The target is the C2 domain of human 1-phosphatidylinositol 4,5-bisphosphate phosphodiesterase gamma-2.

Target sequence: LQPESMRTEKYDPMPPESQRKILMTLTVKVLGARHLPKLGRSIACPFVEVEICGAEYDNNKFKTTVVNDNGLSPIWAPTQEKVTFEIYDPNLAFLRFVVYEEDMFSDPNFLAHATYPIKAVKSGFRSVPLKN

Starting minibinder: ESELERLIREVAPDVDEDDREDIVEGLLDLGEFVNSSKSPVAIALASLTDSNGNVRHMLIAIDSNELVIFSSPYLTEDGFERIARFLLQ

Folding the sequences together gives this model.
């Protein structure tokens, strides 16, 4: 994470204290997908964009590799990329997932998204409705 | 004993029975979400490490309508990956 800001005239007398200490590290690994639609021999493949939203210096995003259809469901993708986010101000940070569907002939279709405060992780099962 | 219960006993052998039942229940809920979804479902594993080195893992499933999360302090990254593979089979 670079302290250099793209924000213009921001005169920051000193970089935020988060520049000195990473307070959390988040890794995300997409493991696979189920229920992918089929159309003959081709399939629209979902992919997931993972984003940290929060303090300016923590904002970052990663788009997973599209899971290729091999004609089977479920699709297990054991070599998916592992993404690491270094977070300086976790109290302000949200983990955002965005689900897209790749279209063979046009731009990807936006399907849904959810946000989740990264400090709110608790044991057990949770369900978060998505917004569209 | 279900196959999931055996797997949990293997990947988290030191967990007492009450905690194991909670883990199994939560993972069955996540599995039901994955199986019953009418849209594509992506499965991800997220791991948070704080500045003291404490790690928390979240198994996340997301479709077009919902995101579900299961987390447990008793499961390792490898344990979660093995469980996810079982749930996706």
């Amino acid at each position: 994470l670079q302290p250099e800001s793209m924000r213009t005239e921001k005169y920051d007398p000193m970089p935020p204290e988060s520049q000195r200490k990473i307070l959390m590290t988040l890794t995300v690994k997409v493991l696979g997908a189920r229920h992918l639609p089929k159309l003959g021999r081709s399939i629209a493949c979902p992919f997931v964009e993972v984003e940290i939203c929060g303090a300016e210096y923590d904002n970052n995003k990663f788009k997973t590799t599209v899971v290729n259809d091999n004609g089977l469901s479920p699709i297990w993708a054991p070599t998916q990329e592992k993404v690491t986010f270094e977070i300086y101000d976790p109290n302000l940070a949200f983990l955002r997932f965005v689900v897209y569907e790749e279209d063979m002939f046009s731009d990807p279709n936006f399907l849904a998204h959810a946000t989740y405060p990264i400090k709110a992780v608790k044991s057990g099962f949770r369900s978060v409705p998505l917004k569209n | 004993e279900s196959e999931l219960e055996r797997l949990i006993r293997e990947v988290a052998p030191d967990v007492d029975e009450d905690d194991r039942e909670d883990i199994v229940e939560g993972l069955l809920d996540l599995g039901e979400f994955v199986n019953s979804s009418k849209s594509p479902v992506a499965i991800a594993l997220a791991s948070l490490t704080d500045s003291n080195g404490n790690v928390r893992h979240m198994l996340i499933a997301i479709d077009s309508n919902e995101l579900v999360i299961f987390s447990s302090p008793y499961l390792t990254e490898d344990g979660f990956e093995r469980i996810a593979r079982f749930l996706l089979q």

All structures and outcomes described here are computed predictions, and none has been tested by experiment.

## Step 1: Positions 67 and 68

Problem: In the binder's third strand, L67 touches target F97 and A114 and forms a backbone hydrogen bond with V128, while binder V68 meets target F125 and S127. Do L67->V and V68->W together improve, impair or maintain binding?

Solution: They likely improve it. V67 now rests against target Y116, and W68 against target P129. Aromatic rings stack well on proline, though either change could explain the gain. Both enter the template, the best design so far.

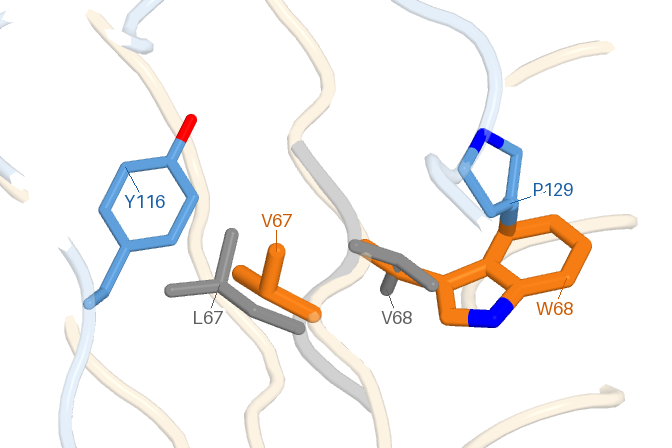
L67->V and V68->W, with the old binder laid onto the new pose, old side chains in gray, new ones in orange, and target Y116 and P129 in blue. Dashes in these pictures mark polar contacts in a single prediction; the text follows the consensus of the predictions, so the two can differ.

## Step 2: Positions 62 and 66

Problem: Binder I62, in the second strand, contacts target F97 and A114, and binder loop residue E66 grazes target L130 and K131. How do I62->L and E66->Q affect the thermodynamic favourability of binding?

Solution: It is predicted to be essentially unaffected, so the template stays. L62 keeps the same hydrophobic partners, which suggests that either isomer fits. Q66 settles against target K131 without evident benefit.

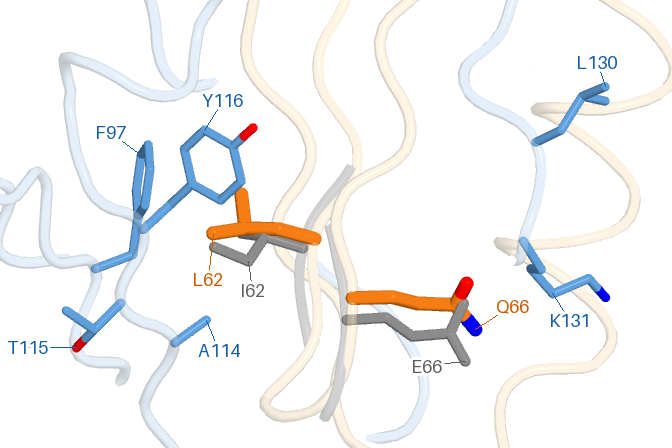
I62->L and E66->Q with target F97, A114, L130 and K131.

## Step 3: Position 70

Problem: F70, in the binder's third strand, lies against target R126. Does F70->E make a better binder than the template?

Solution: No, it is predicted to be poorer and is dropped. E70 hydrogen-bonds to the backbone of target G124 instead of pairing with the arginine. That bond probably cannot repay the lost aromatic packing and the cost of partly burying a charge.

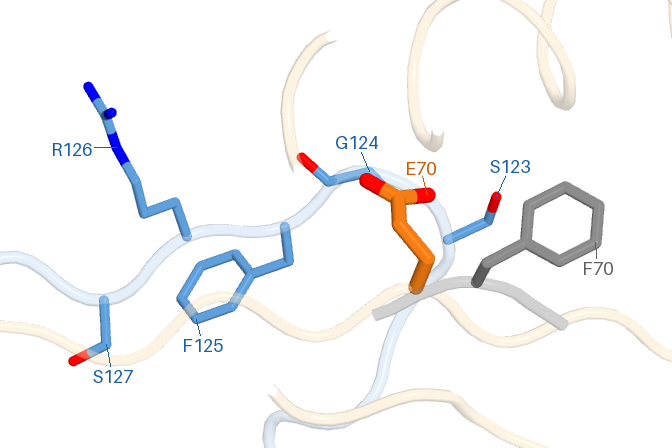
F70->E beside target G124, F125 and R126.

## Step 4: Positions 35, 44 and 47

Problem: N35, in the binder's second helix, brushes target H35. In the binder's first strand, A44 touches target F97 and S47 pairs with the backbone of target T27. Do N35->D, A44->L and S47->T leave affinity intact?

Solution: No, predicted affinity drops, and none is kept. D35 forms a salt bridge with target R34, L44 adds target V30, and T47 retains the backbone bond. However, the pose shifts and binder I43 loses its packing against target G32 and A33, which may outweigh those gains.

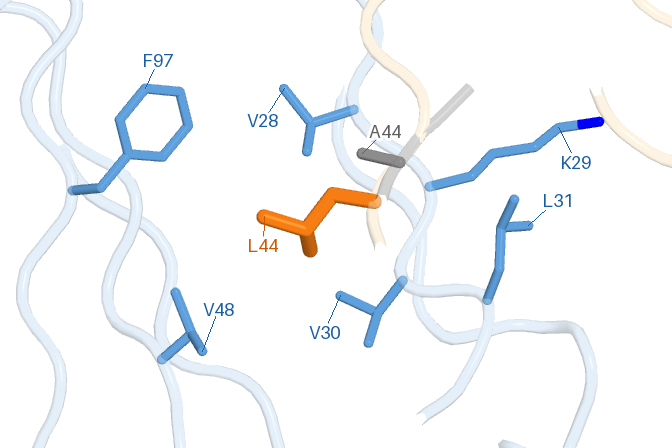
A44->L among target V28, V30, V48 and F97.

## Step 5: Positions 58 and 71

Problem: Binder M58, in the second strand, rests on target V121, while binder loop residue S71 skims target G124 through R126. What happens to binding with M58->F and S71->T?

Solution: It likely stays put, as does the template. F58 only grazes target V121 and K122, T71 reaches target L130, and binder D19 and D22 form salt bridges with target K131. Gains and losses may cancel.

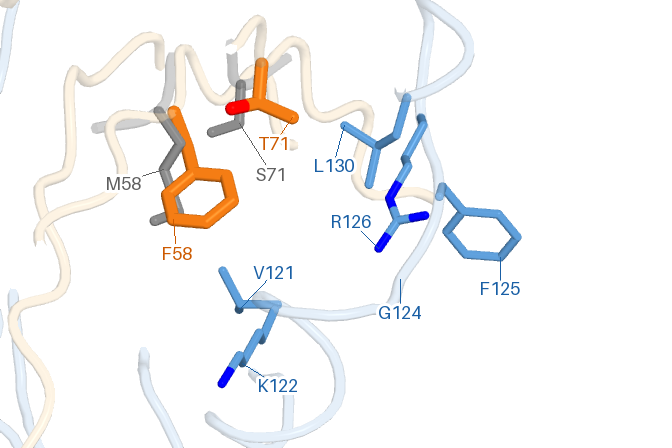
M58->F and S71->T with target V121, K122, R126 and L130.

## Step 6: Positions 42, 63 and 65

Problem: Binder A42, in the first strand, lightly touches target G32 and A33. In a binder loop, D63 brushes target A114 and N65 has no steady partner. With A42->V, D63->S and N65->R, is the binder stronger or weaker than the template?

Solution: It is predicted to be stronger and becomes the template. V42 packs against target F97, while S63 and R65 make only glancing contacts. Added hydrophobic packing is a plausible cause, although no variant isolates it.

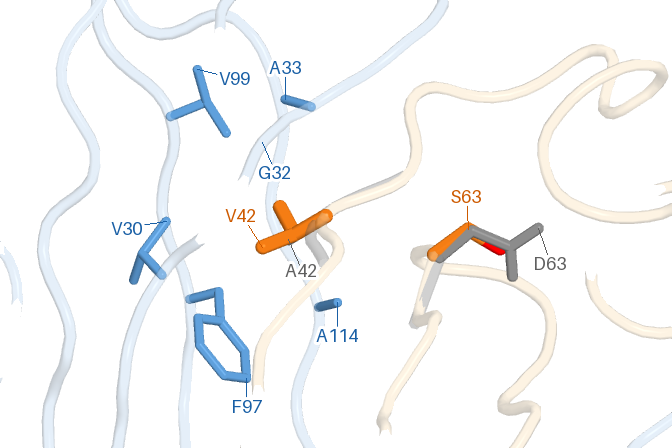
A42->V and D63->S near target G32, A33, F97 and A114.

## Step 7: Positions 65 and 67

Problem: Binder loop residue R65 grazes target L130, and the binder's third-strand V67 contacts target Y116. Do the reversions R65->N and V67->L improve, impair or maintain binding?

Solution: They likely impair it and are discarded. N65 bonds to the backbone of target L130, and L67 returns to target F97 and A114, but binder V42 loses its hold on F97. The longer leucine may compete with the first strand for that patch.

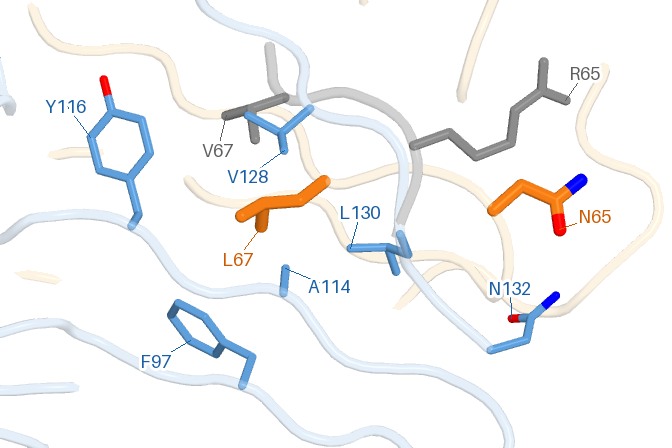
R65->N and V67->L with target F97, A114, Y116 and L130.

## Step 8: Position 58

Problem: M58, in the binder's second strand, leans on target V121. How does M58->I affect the favourability of binding?

Solution: It goes down in the model, so methionine stays. I58 still touches target V121, but binder P40, V42 and I43 each lose packing. Isoleucine branches next to the backbone, unlike methionine or the phenylalanine tolerated in step 5, and may seat the strands less well.

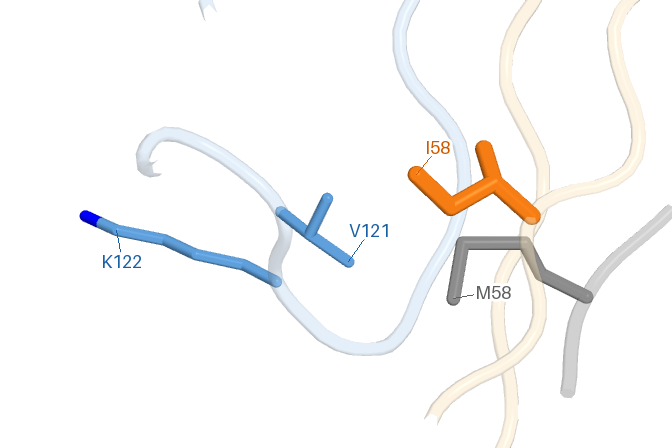
M58->I beside target V121 and K122.

## Step 9: Position 44

Problem: A44, in the binder's first strand, sits against target F97. Is the A44->K version a better binder than the template?

Solution: No, they are predicted to be on par, and alanine remains. The pose shifts, with K44 lying along target V28, V30 and V48 and hydrogen-bonding to the V48 backbone. Lysine's flexibility may let it fit, so size alone at this position seems unlikely to explain step 4.

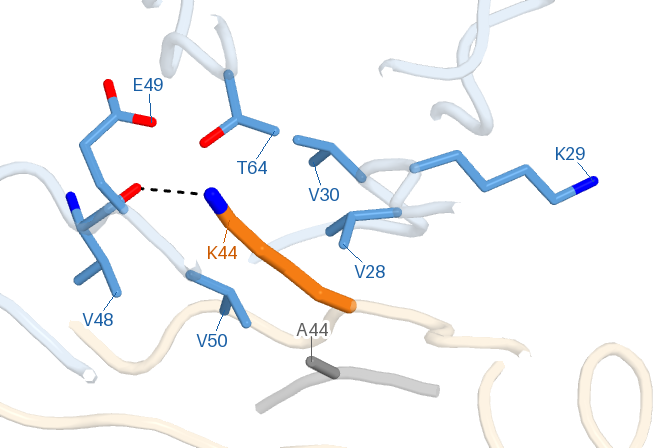
A44->K among target V28, V30 and V48.

## Step 10: Positions 40, 63 and 65

Problem: In the binder's loops, P40 contacts target H35, L36 and A112, S63 skims target H113 and A114, and R65 grazes target L130. Do P40->L, S63->Y and R65->Y leave affinity intact?

Solution: Yes, predicted affinity is about the same, and the template stands. L40 meets target L36 and L111, Y63 brushes target A112, and Y65 packs against target F110 and L130. Contacts lost by binder V42 and I43 may offset these additions.

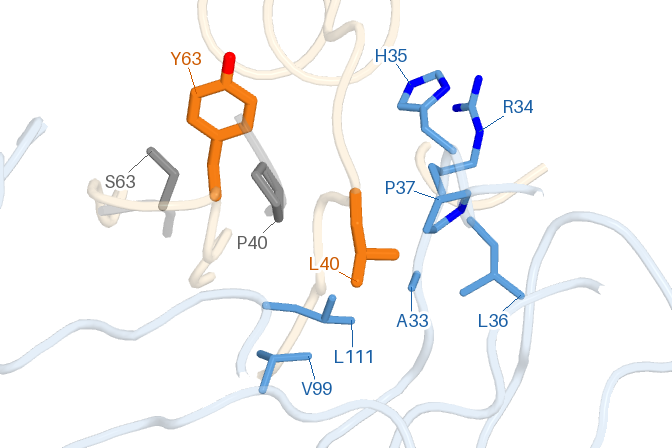
P40->L and S63->Y near target H35, L36 and L111.

## Step 11: Position 71

Problem: In the current template, binder loop residue S71 shares a backbone hydrogen bond with target R126. What happens to binding with S71->V?

Solution: It likely goes down, so serine stays. V71 bonds to target G124 instead and packs against target V121 through S123, while first-strand contacts are lost. Similarly shaped threonine is tolerated alongside M58->F, which suggests that a polar group helps position this loop.

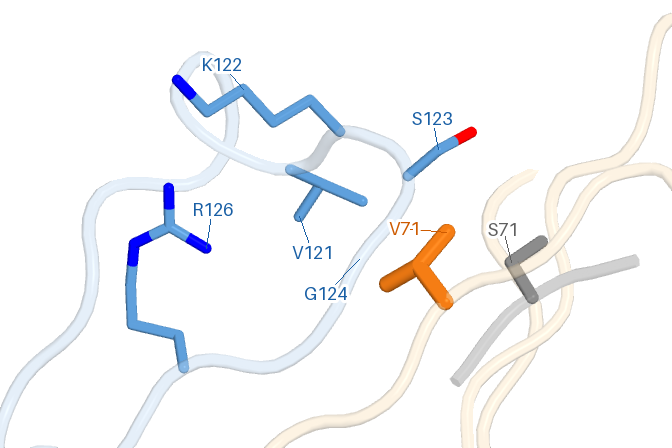
S71->V with target V121, K122, S123, G124 and R126.

## Step 12: Positions 63 and 68

Problem: Binder loop residue S63 lightly touches target H113 and A114, and the binder's third-strand W68 covers target S127 and P129. Do S63->E and W68->T give a stronger or a weaker binder?

Solution: Neither; modelled binding is equivalent, and the template is retained. E63 remains peripheral, while T68 joins binder D29, E32 and F33 around target L130. This regrouping may compensate for the missing ring.

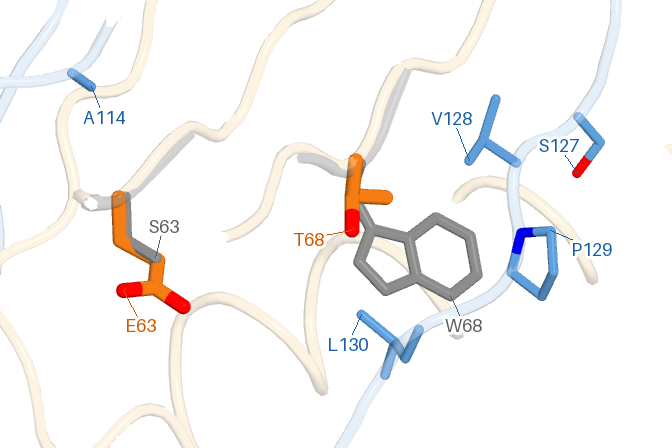
S63->E and W68->T with target A114, S127, P129 and L130.

## Step 13: Position 73

Problem: Binder loop residue P73 has no lasting contact with the target. Does P73->Q improve, impair or maintain binding?

Solution: It likely maintains it and is not adopted. Q73 hydrogen-bonds to the backbone of target V128 and touches L130, but binder R85 loses its bond to target W76. A surface hydrogen bond may add little because it replaces bonds to water.

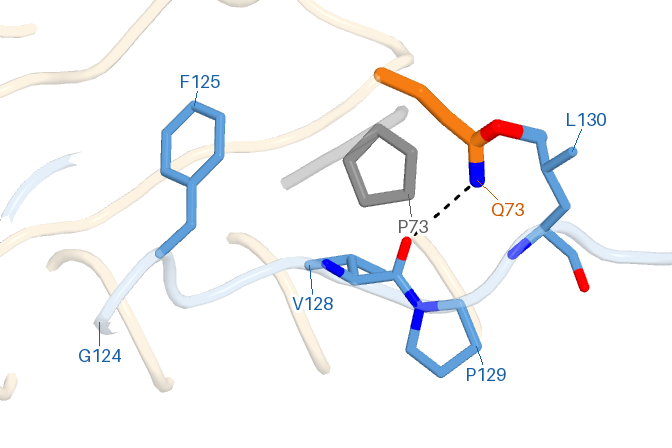
P73->Q near target V128, P129 and L130.

## Step 14: Position 34

Problem: V34, in the binder's second helix, hydrogen-bonds through its backbone to target H35. How does V34->E affect the favourability of binding?

Solution: It is computed to go down, and the change is dropped. E34 finds no stable partner, and binder P40 loses target H35, L36 and A112. A charge in place of a hydrophobic side chain may unsettle this helix and the adjoining loop.

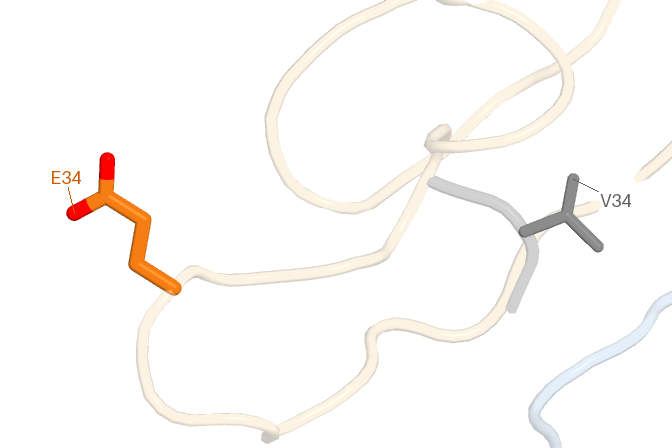
V34->E, with the old binder laid onto the new pose.

## Step 15: Positions 65, 68 and 85

Problem: Binder loop residue R65 grazes target L130, and binder strand residue W68 covers target S127 and P129. R85, in the binder's third helix, bonds to the backbone of target W76 and touches P78. Do R65->N, W68->V and R85->N make a better binder?

Solution: No, it is predicted to be on par, so the template holds. N65 gains a backbone bond to target L130, V68 meets target F125 and S127, and N85 has no steady contact. The tolerance of these reversions points indirectly to position 67 in steps 1 and 7.

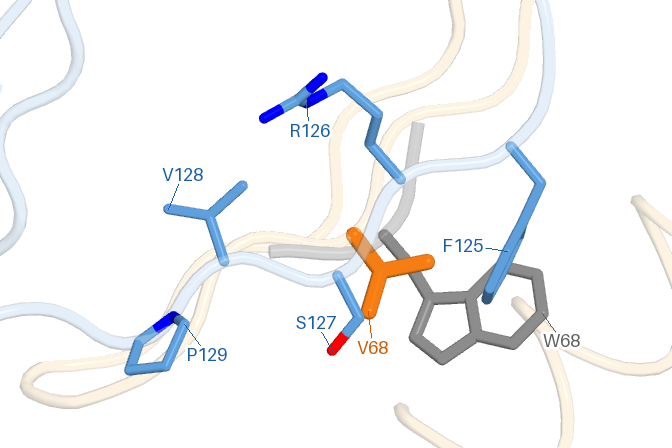
W68->V beside target F125, S127 and P129.

## Step 16: Positions 40, 43 and 51

Problem: In the binder's loops, P40 touches target H35, L36 and A112, and S51 bonds to the backbone of target L23. Binder I43, in the first strand, pairs with target L31 and G32 and packs against G32 and A33. Do P40->M, I43->V and S51->E leave affinity intact?

Solution: No, expected affinity drops, and all are discarded. M40 adds target V99 and E51 leans on target L23, while V43 keeps its backbone bonds but loses its packing. The shorter side chain may be responsible, though the changes cannot be separated.

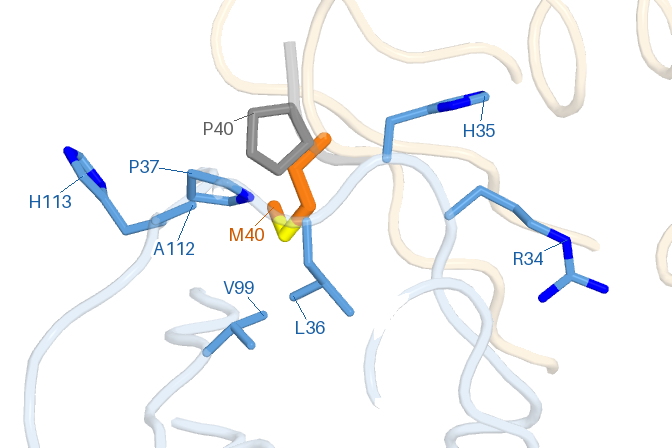
P40->M among target H35, L36, V99 and A112.

## Step 17: Position 45

Problem: L45, in the binder's first strand, pairs with the backbone of target K29 and touches target L31. What happens to binding with L45->V?

Solution: It likely goes up, and the change joins the template. V45 keeps the same partners, so its own contacts do not explain the gain. Binder E81 newly touches target L31, and binder R85 bonds to the backbone of target A77. Valine favours strands, and its smaller size may let the third helix settle closer.

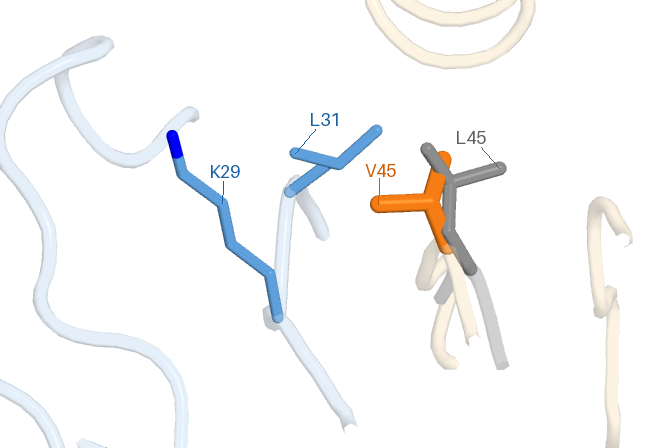
L45->V beside target K29 and L31.

## What the target wants

The best design comes from step 17 and is predicted to bind far better than the start. It carries A42->V, L45->V, D63->S, N65->R, L67->V and V68->W.

Final sequence: ESELERLIREVAPDVDEDDREDIVEGLLDLGEFVNSSKSPVVIAVASLTDSNGNVRHMLIAISSREVWIFSSPYLTEDGFERIARFLLQ

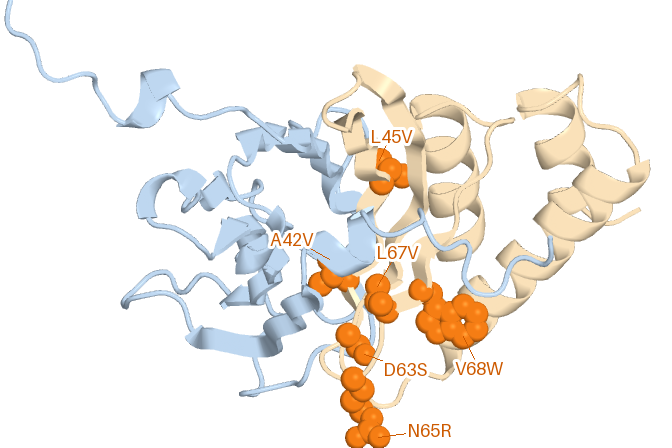
The final complex, with the target in pale blue, the binder in pale orange and side chains that differ from the start as orange spheres.

The predictions favour a binder whose residues 41 to 51 pair, backbone to backbone, along target L23 to R34. Compact hydrophobic side chains suit this strand: V42 and A44 on target F97, I43 on target G32 and A33, and V45 on target L31. Binder I62 and V67 extend the packing to target Y116, while binder M58 and I69 cover target V121. Acidic binder residues E77 and E81 pair with target K82 and K29, though neither is varied here.

Binder positions 63, 65, 68 and 73 appear permissive. The predictions disfavour glutamate at 34 or 70, isoleucine at 58 and valine at 71, and new contacts tend not to help when they come at the expense of the first strand's packing.